A single tryptophan stands among the leucines and glutamates of a long helical stretch in Protein SlyX homolog. That protein is our target, and the binder is a 69-residue minibinder built from two helices. Every structure and outcome here comes from a model's predictions, and none from an experiment.

Target sequence: MTETLSPAELYQRIETLETRLAFQEDWLDTLDQAVARQGQRLDQLERISDLMRQRLREQQQGQQTDNETAASRPEDEIPPHY

Starting binder: PSRRELLEIARRRLERGRRTGKALKRRAERIARASDEVAGEARQSASDLQDIIDEIEELLRRVNAALAA

Folding the sequences together gives this model.
């Protein structure tokens, strides 16, 4: 007991499906770019975080082994231009 | 064109659409997995940043105490 579609109805449904597929492809292009940008941004933040942790360890080591009175330490070892 | 010819053309369009749809679905699934990985990395970064903030707050407590003395 299956209803058959007229060719006109079938072609309208095909056109609708093809339009939906085209929209989905365009949307996936947008999502690909968004995910790629998120990954690049996170990689940058991880590099900054790693450098900050390294600098803090160096300050702690220098503080423990430095016998000199309260002279300021060089704080410019962080990579330039963030 | 005959009804048979119209139905054969429709079948070919539907078969093409099915292939395209399956390919796009697989692409969507790959994007979902990549997004899950990025989300996990973001959560780890947020945790690492909280550790840094905690250390900064400790150092600020020490500096503020020294300035108040």

Each candidate makes one or more replacements in the parent sequence, the best design up to that point, and is compared with it. Replaced residues always belong to the binder. At the outset, the model cannot place the binder on the target with confidence, so there are no reliable contacts to describe.

Problem: R43→Q removes a positive charge from the second helix. True or false: this candidate is predicted to bind less tightly than the parent sequence.

Solution: False; predicted binding is roughly equal. The binder still has no dependable position, and the replacement is dropped.

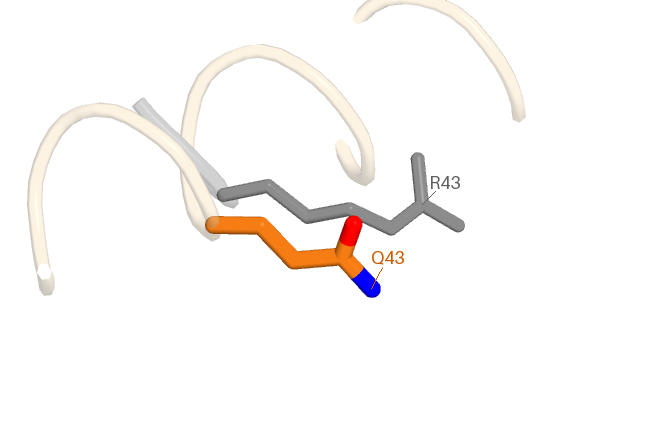
R43→Q, with no target residue near enough to draw; close-ups show the old side chain in gray, the new one in orange and target residues in blue. In every panel, a dashed line is a polar contact in that particular model; the text follows the consensus of the predictions, so the two can differ.

Problem: R13→I/L24→Y/A42→L puts a branched hydrophobic residue and an aromatic ring on the first helix, and a leucine on the second. Would it likely compromise the modelled hold?

Solution: Unlikely; the predicted hold stays much the same. Extra hydrophobic surface can help when it finds a matching patch, but no clear docking arrangement emerges.

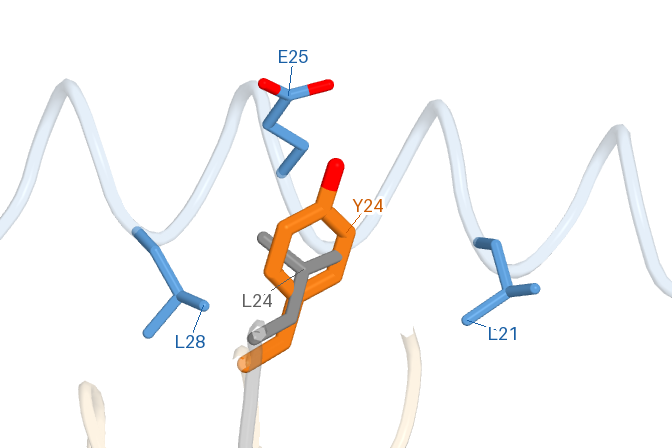
L24→Y, with the target's L21, E25 and L28.

Problem: I9→A/R13→K/I52→M trims one side chain and swaps a positive charge for another on the first helix, and adds flexible methionine to the second. Is it a predicted improvement?

Solution: No, it is computed to be on par. The placement remains uncertain, so we keep the parent sequence.

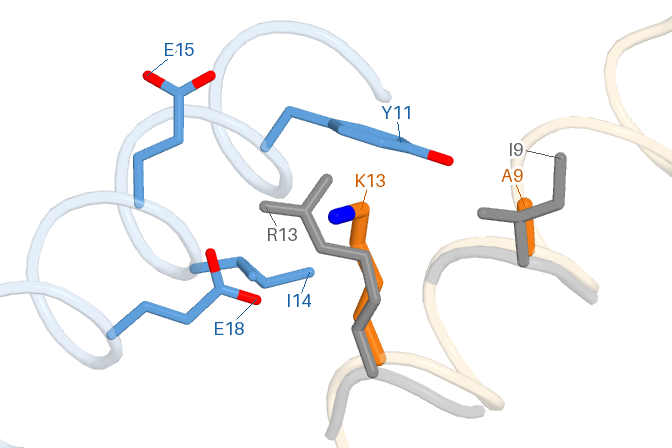
R13→K and I9→A, with the target's Y11, I14, E15 and E18.

Problem: R3→M/I9→L/A34→K removes a positive charge near the start of the first helix, adds one at its end and reshapes a hydrophobic side chain between them. Is its predicted effect affinity-enhancing, affinity-reducing or affinity-neutral?

Solution: Affinity-neutral, in the prediction. This candidate also fails to settle on the target.

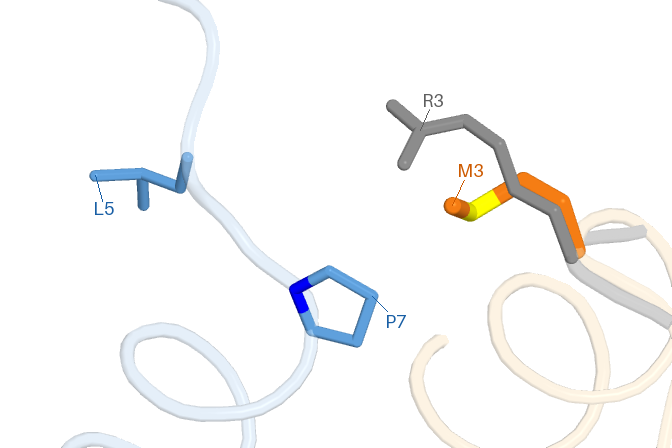
R3→M, with the target's L5 and P7.

Problem: E41→D/R43→E/D48→N shortens an acid, reverses a charge and neutralises another, all on the second helix. Which is predicted to bind more strongly, candidate or parent sequence?

Solution: Neither; the two models look equivalent, and both leave the binder's position unresolved.

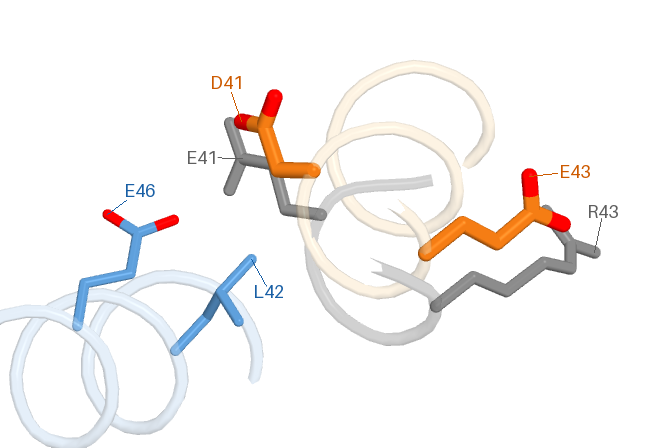
E41→D and R43→E, with the target's L42 and E46.

Problem: A10→G strips a methyl group from the first helix. Does the modelled binder hold on more tightly?

Solution: Seemingly not; its predicted grip stays similar. Glycine tends to destabilise helices, but with no trustworthy complex on either side, we learn little about this position. The starting design remains the parent sequence.

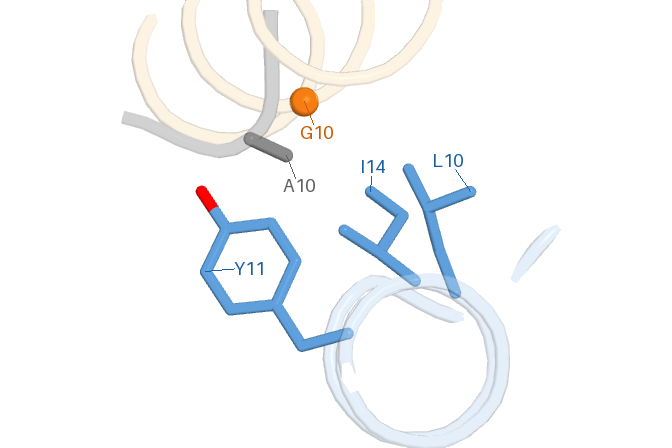
A10→G, with the target's L10, Y11 and I14.

Problem: V38→L/E41→D/S45→D lengthens a hydrophobic side chain and places two aspartates along one face of the second helix. True or false: the candidate is predicted to bind less tightly.

Solution: False; it is predicted to bind more tightly, and it becomes the parent sequence. The binder now has a defined position. Its L38 rests against the target's V35, Q38 and G39, while D41 and D45 meet the target's L42. D45 also touches the target's E46, and both aspartates lie close to that like charge.

Leucine reaches further than valine and favors helices more, which may help establish the contact. The three replacements arrive together, however, so none can take sole credit.

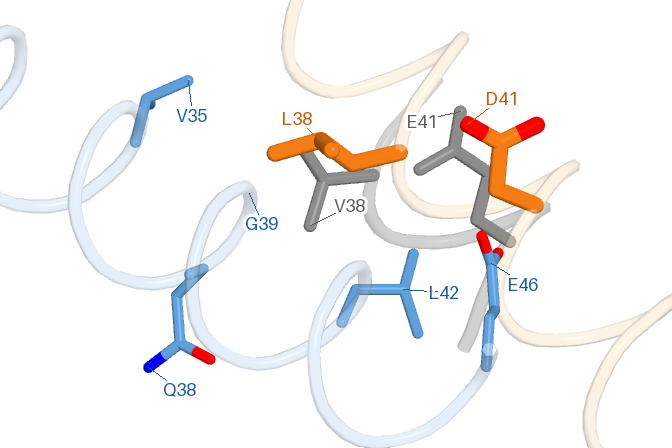
V38→L and E41→D, with the target's V35, Q38, G39, L42 and E46.

Problem: E15→R reverses a charge on the first helix, where the glutamate makes no lasting contact with the target. Would it likely compromise the modelled hold?

Solution: Unlikely; the predicted hold is about the same. Arginine finds no partner either. Elsewhere, the binder's I9 loses the target's Y11 and its E55 loses the target's L56, with no evident cost. The parent sequence stays.

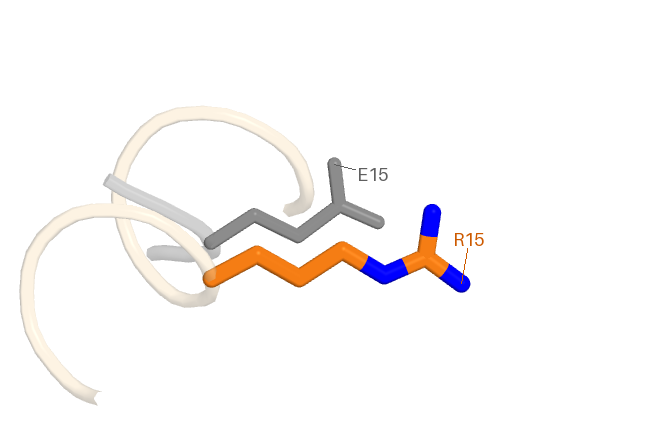
E15→R, with no target residue in drawing range.

Problem: R18→Q neutralises another first-helix residue with no regular target partner. Is it a predicted improvement?

Solution: No, the model puts it on par. Glutamine also stays out of the interface, which probably explains why the charge matters so little.

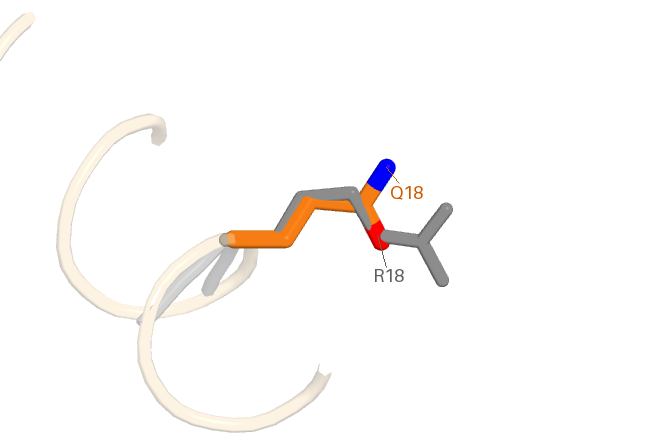
R18→Q, with no target residue close enough to show.

Problem: R43→Q returns, now in a docked binder whose second-helix arginine has no consistent target contact. How should we categorise its predicted effect on affinity?

Solution: As neutral in the model. Q43 gains no contact, and the binder's E55 leaves the target's L56 without apparent consequence. The replacement is set aside.

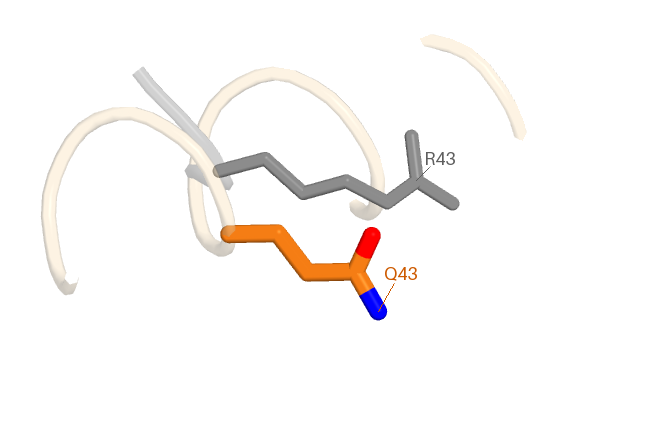
R43→Q, with no target residue nearby to draw.

Problem: E8→R/R18→Q changes two first-helix charges, neither steadily engaged with the target. Which binds more strongly in the model, candidate or parent sequence?

Solution: Neither; they are predicted to be equivalent. Both new side chains remain unengaged, suggesting that this arrangement tolerates charge changes away from the contact surface.

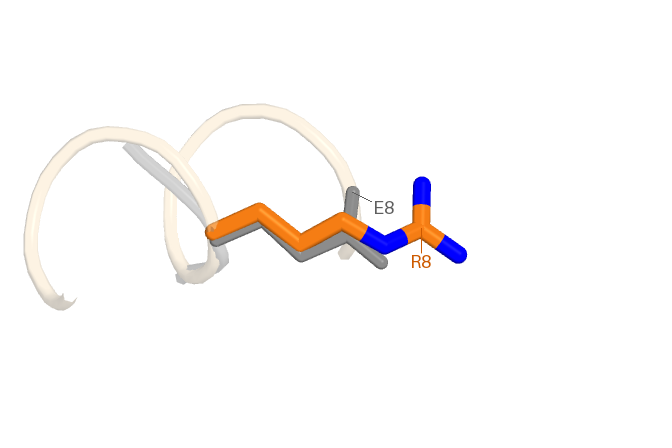
E8→R and its surroundings, where no target residue is close enough to appear.

Problem: D48→E lengthens a second-helix acid that is linked to the target's R53 by a backbone hydrogen bond. Does the modelled grip tighten?

Solution: Seemingly not; the predicted grip stays similar. E48 forms a salt bridge with R53, while the binder's E55 loses contact with the target's L56. Exposed salt bridges compete with water, so trading one polar link for another may gain little. We keep D48.

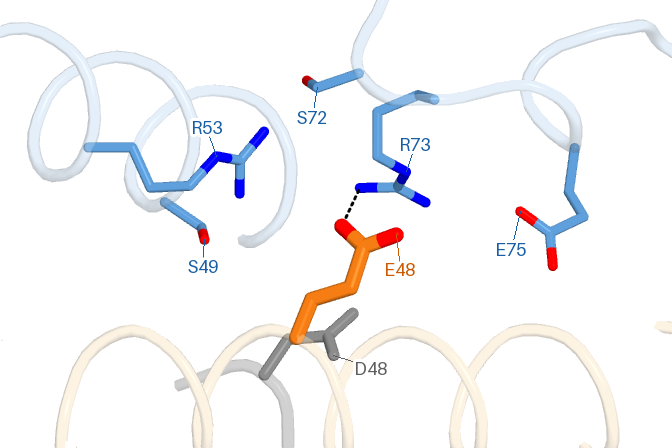
D48→E, with the target's S49, R53, S72, R73 and E75.

Problem: L49→S shrinks a second-helix leucine that only grazes the target's S49. True or false: predicted binding weakens.

Solution: False; computed binding is roughly equal. The new serine has no steady contact, and the binder's I52 also loses the target's S49. These contacts apparently contribute little in this arrangement. The parent sequence keeps its leucine.

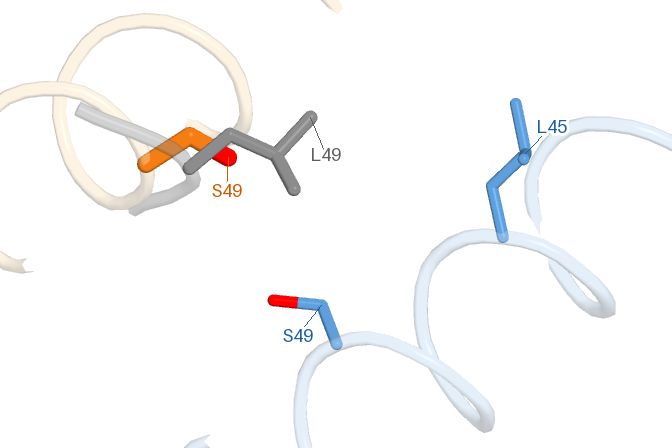
L49→S, with the target's L45 and S49.

Problem: A39→S adds a hydroxyl near the start of the second helix, where alanine has no lasting target contact. Would it likely compromise the modelled hold?

Solution: Unlikely; the hold is predicted to tighten greatly, and this becomes the parent sequence. S39 has no steady target contact either, yet the binder shifts position. Its A10 gains a backbone hydrogen bond with the target's Y11, and its S35 and E37 both hydrogen-bond to the target's Q38. The binder's I31 leaves the target's L28, L38 leaves G39, and D45 escapes the like charge of E46.

The gain seems to come from the new placement. Serine might alter the turn between the helices, but the contacts do not explain why it prompts the move.

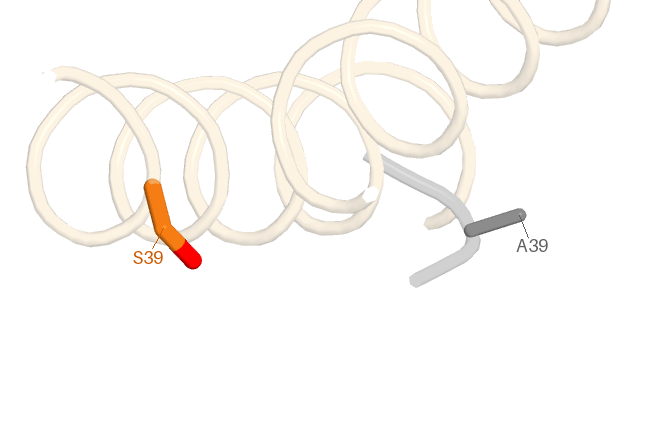
A39→S, with the old binder overlaid on the new pose and no target residue near enough to draw.

Problem: R43→Q/D45→S removes two charges from the second helix. R43 has no regular partner, while D45 now hydrogen-bonds to the target's W27 and lies against its L28. Is this a predicted improvement?

Solution: Yes, it is a clear improvement in the model, and both replacements are carried forward. S45, a return to the starting residue, hydrogen-bonds to the target's Q24, and Q43 remains unengaged. The binder's L38 gains contact with the target's V35, and D41 settles against W27 and L31.

A small neutral side chain may sit more comfortably than an acid beside this hydrophobic patch. R43→Q was neutral on its own twice, which points toward position 45, although those comparisons used different parent sequences and do not isolate the cause here.

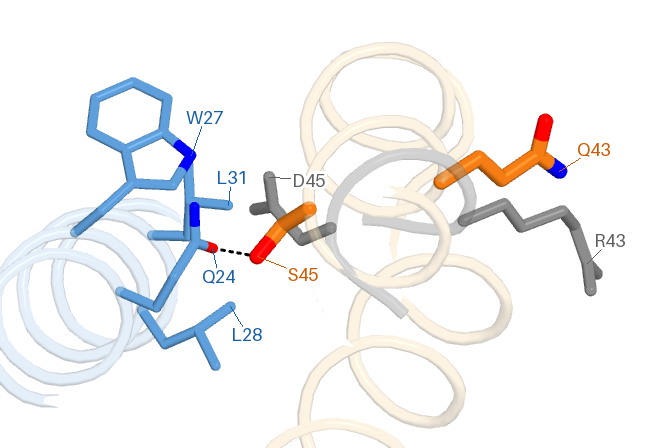
D45→S and R43→Q, with the target's Q24, W27, L28 and L31.

Problem: L14→Q/E55→R/E58→Y alters both helices. L14 touches the target's I14. E55 forms salt bridges with the target's R13 and R20 and rests on its L17, while E58 has no steady partner. Is the predicted effect affinity-enhancing, affinity-reducing or affinity-neutral?

Solution: Strongly affinity-reducing, by prediction, so the parent sequence stays. Q14 still touches I14 and Y58 finds no partner, but R55 loses both salt bridges and meets the target's L56 instead. The binder's I52 comes away from the target's L17, and its R62 from the target's L5 and R13.

Putting a positive charge between two target arginines is a plausible cause. Making position 14 polar beside an isoleucine could also contribute, and this candidate cannot separate the effects.

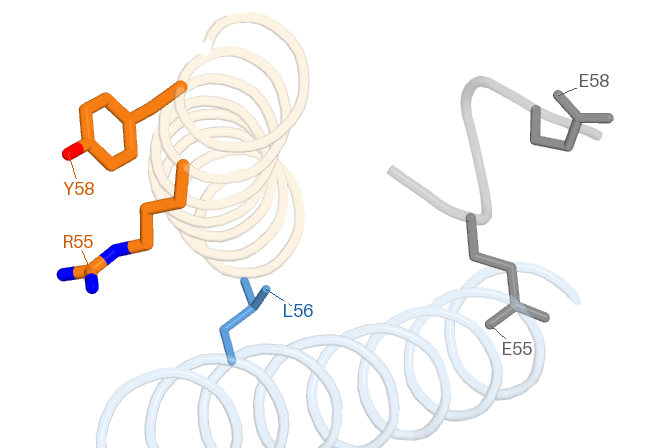
E55→R and E58→Y, with the target's L56 and the old binder overlaid on the new pose.

Problem: D41→R puts a long, positive side chain on the second helix where a short acid nestles against the target's W27 and L31. Which is predicted to bind more strongly, candidate or parent sequence?

Solution: The parent sequence, by a wide predicted margin. The candidate cannot be confidently placed on the target at all. Arginine may be too bulky for this spot, or its charge may be unsuitable. The single replacement shows that position 41 is sensitive, without telling us which property matters.

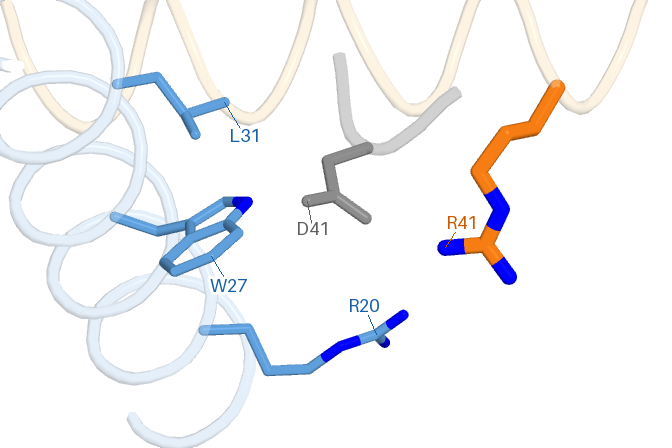
D41→R, with the target's R20, W27 and L31, and the variant overlaid on the earlier design's pose.

The best design overall is the one produced by R43→Q/D45→S. It differs from the start by V38→L/A39→S/E41→D/R43→Q, has a confidently modelled interface and is predicted to bind far better.

Final binder: PSRRELLEIARRRLERGRRTGKALKRRAERIARASDELSGDAQQSASDLQDIIDEIEELLRRVNAALAA

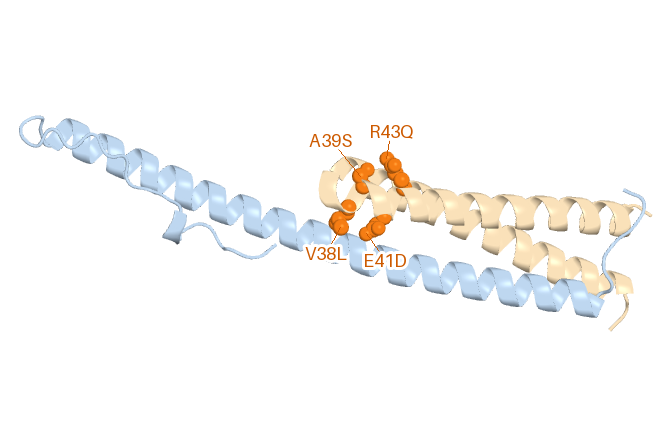
The whole final complex, with the target in pale blue, the binder in pale orange and side chains that differ from the start as orange spheres.

The predictions favor two helices that cover the target's long hydrophobic stripe with nonpolar side chains. The binder's L6, I9, A10 and L14 meet the target's L10, Y11 and I14, while L24, A28 and I31 cover its L28 and L31. On the second helix, L38 meets the target's A34 and V35, I52 its L17 and L21, and L59 and V63 its L10. Most of these roles are read from the final model, without a replacement to test them.

Along the edges, the models favor matched polar partners: an acid at binder position 55 for the target's R13 and R20, and arginines at 13 for its E18 and at 27 for its D29 and D32. The binder's S35 and E37 supply hydrogen bonds to the target's Q38. Near the target's W27, the predictions prefer compact residues, with aspartate at 41 and serine at 45 reaching Q24. Serine at 39 is strongly favored despite having no steady contact.

The predictions argue against arginine at 41 and, less certainly, against a positive charge at 55, a polar residue at 14 or an acid at 45. They give little reason to expect gains from merely changing charges that do not touch the target.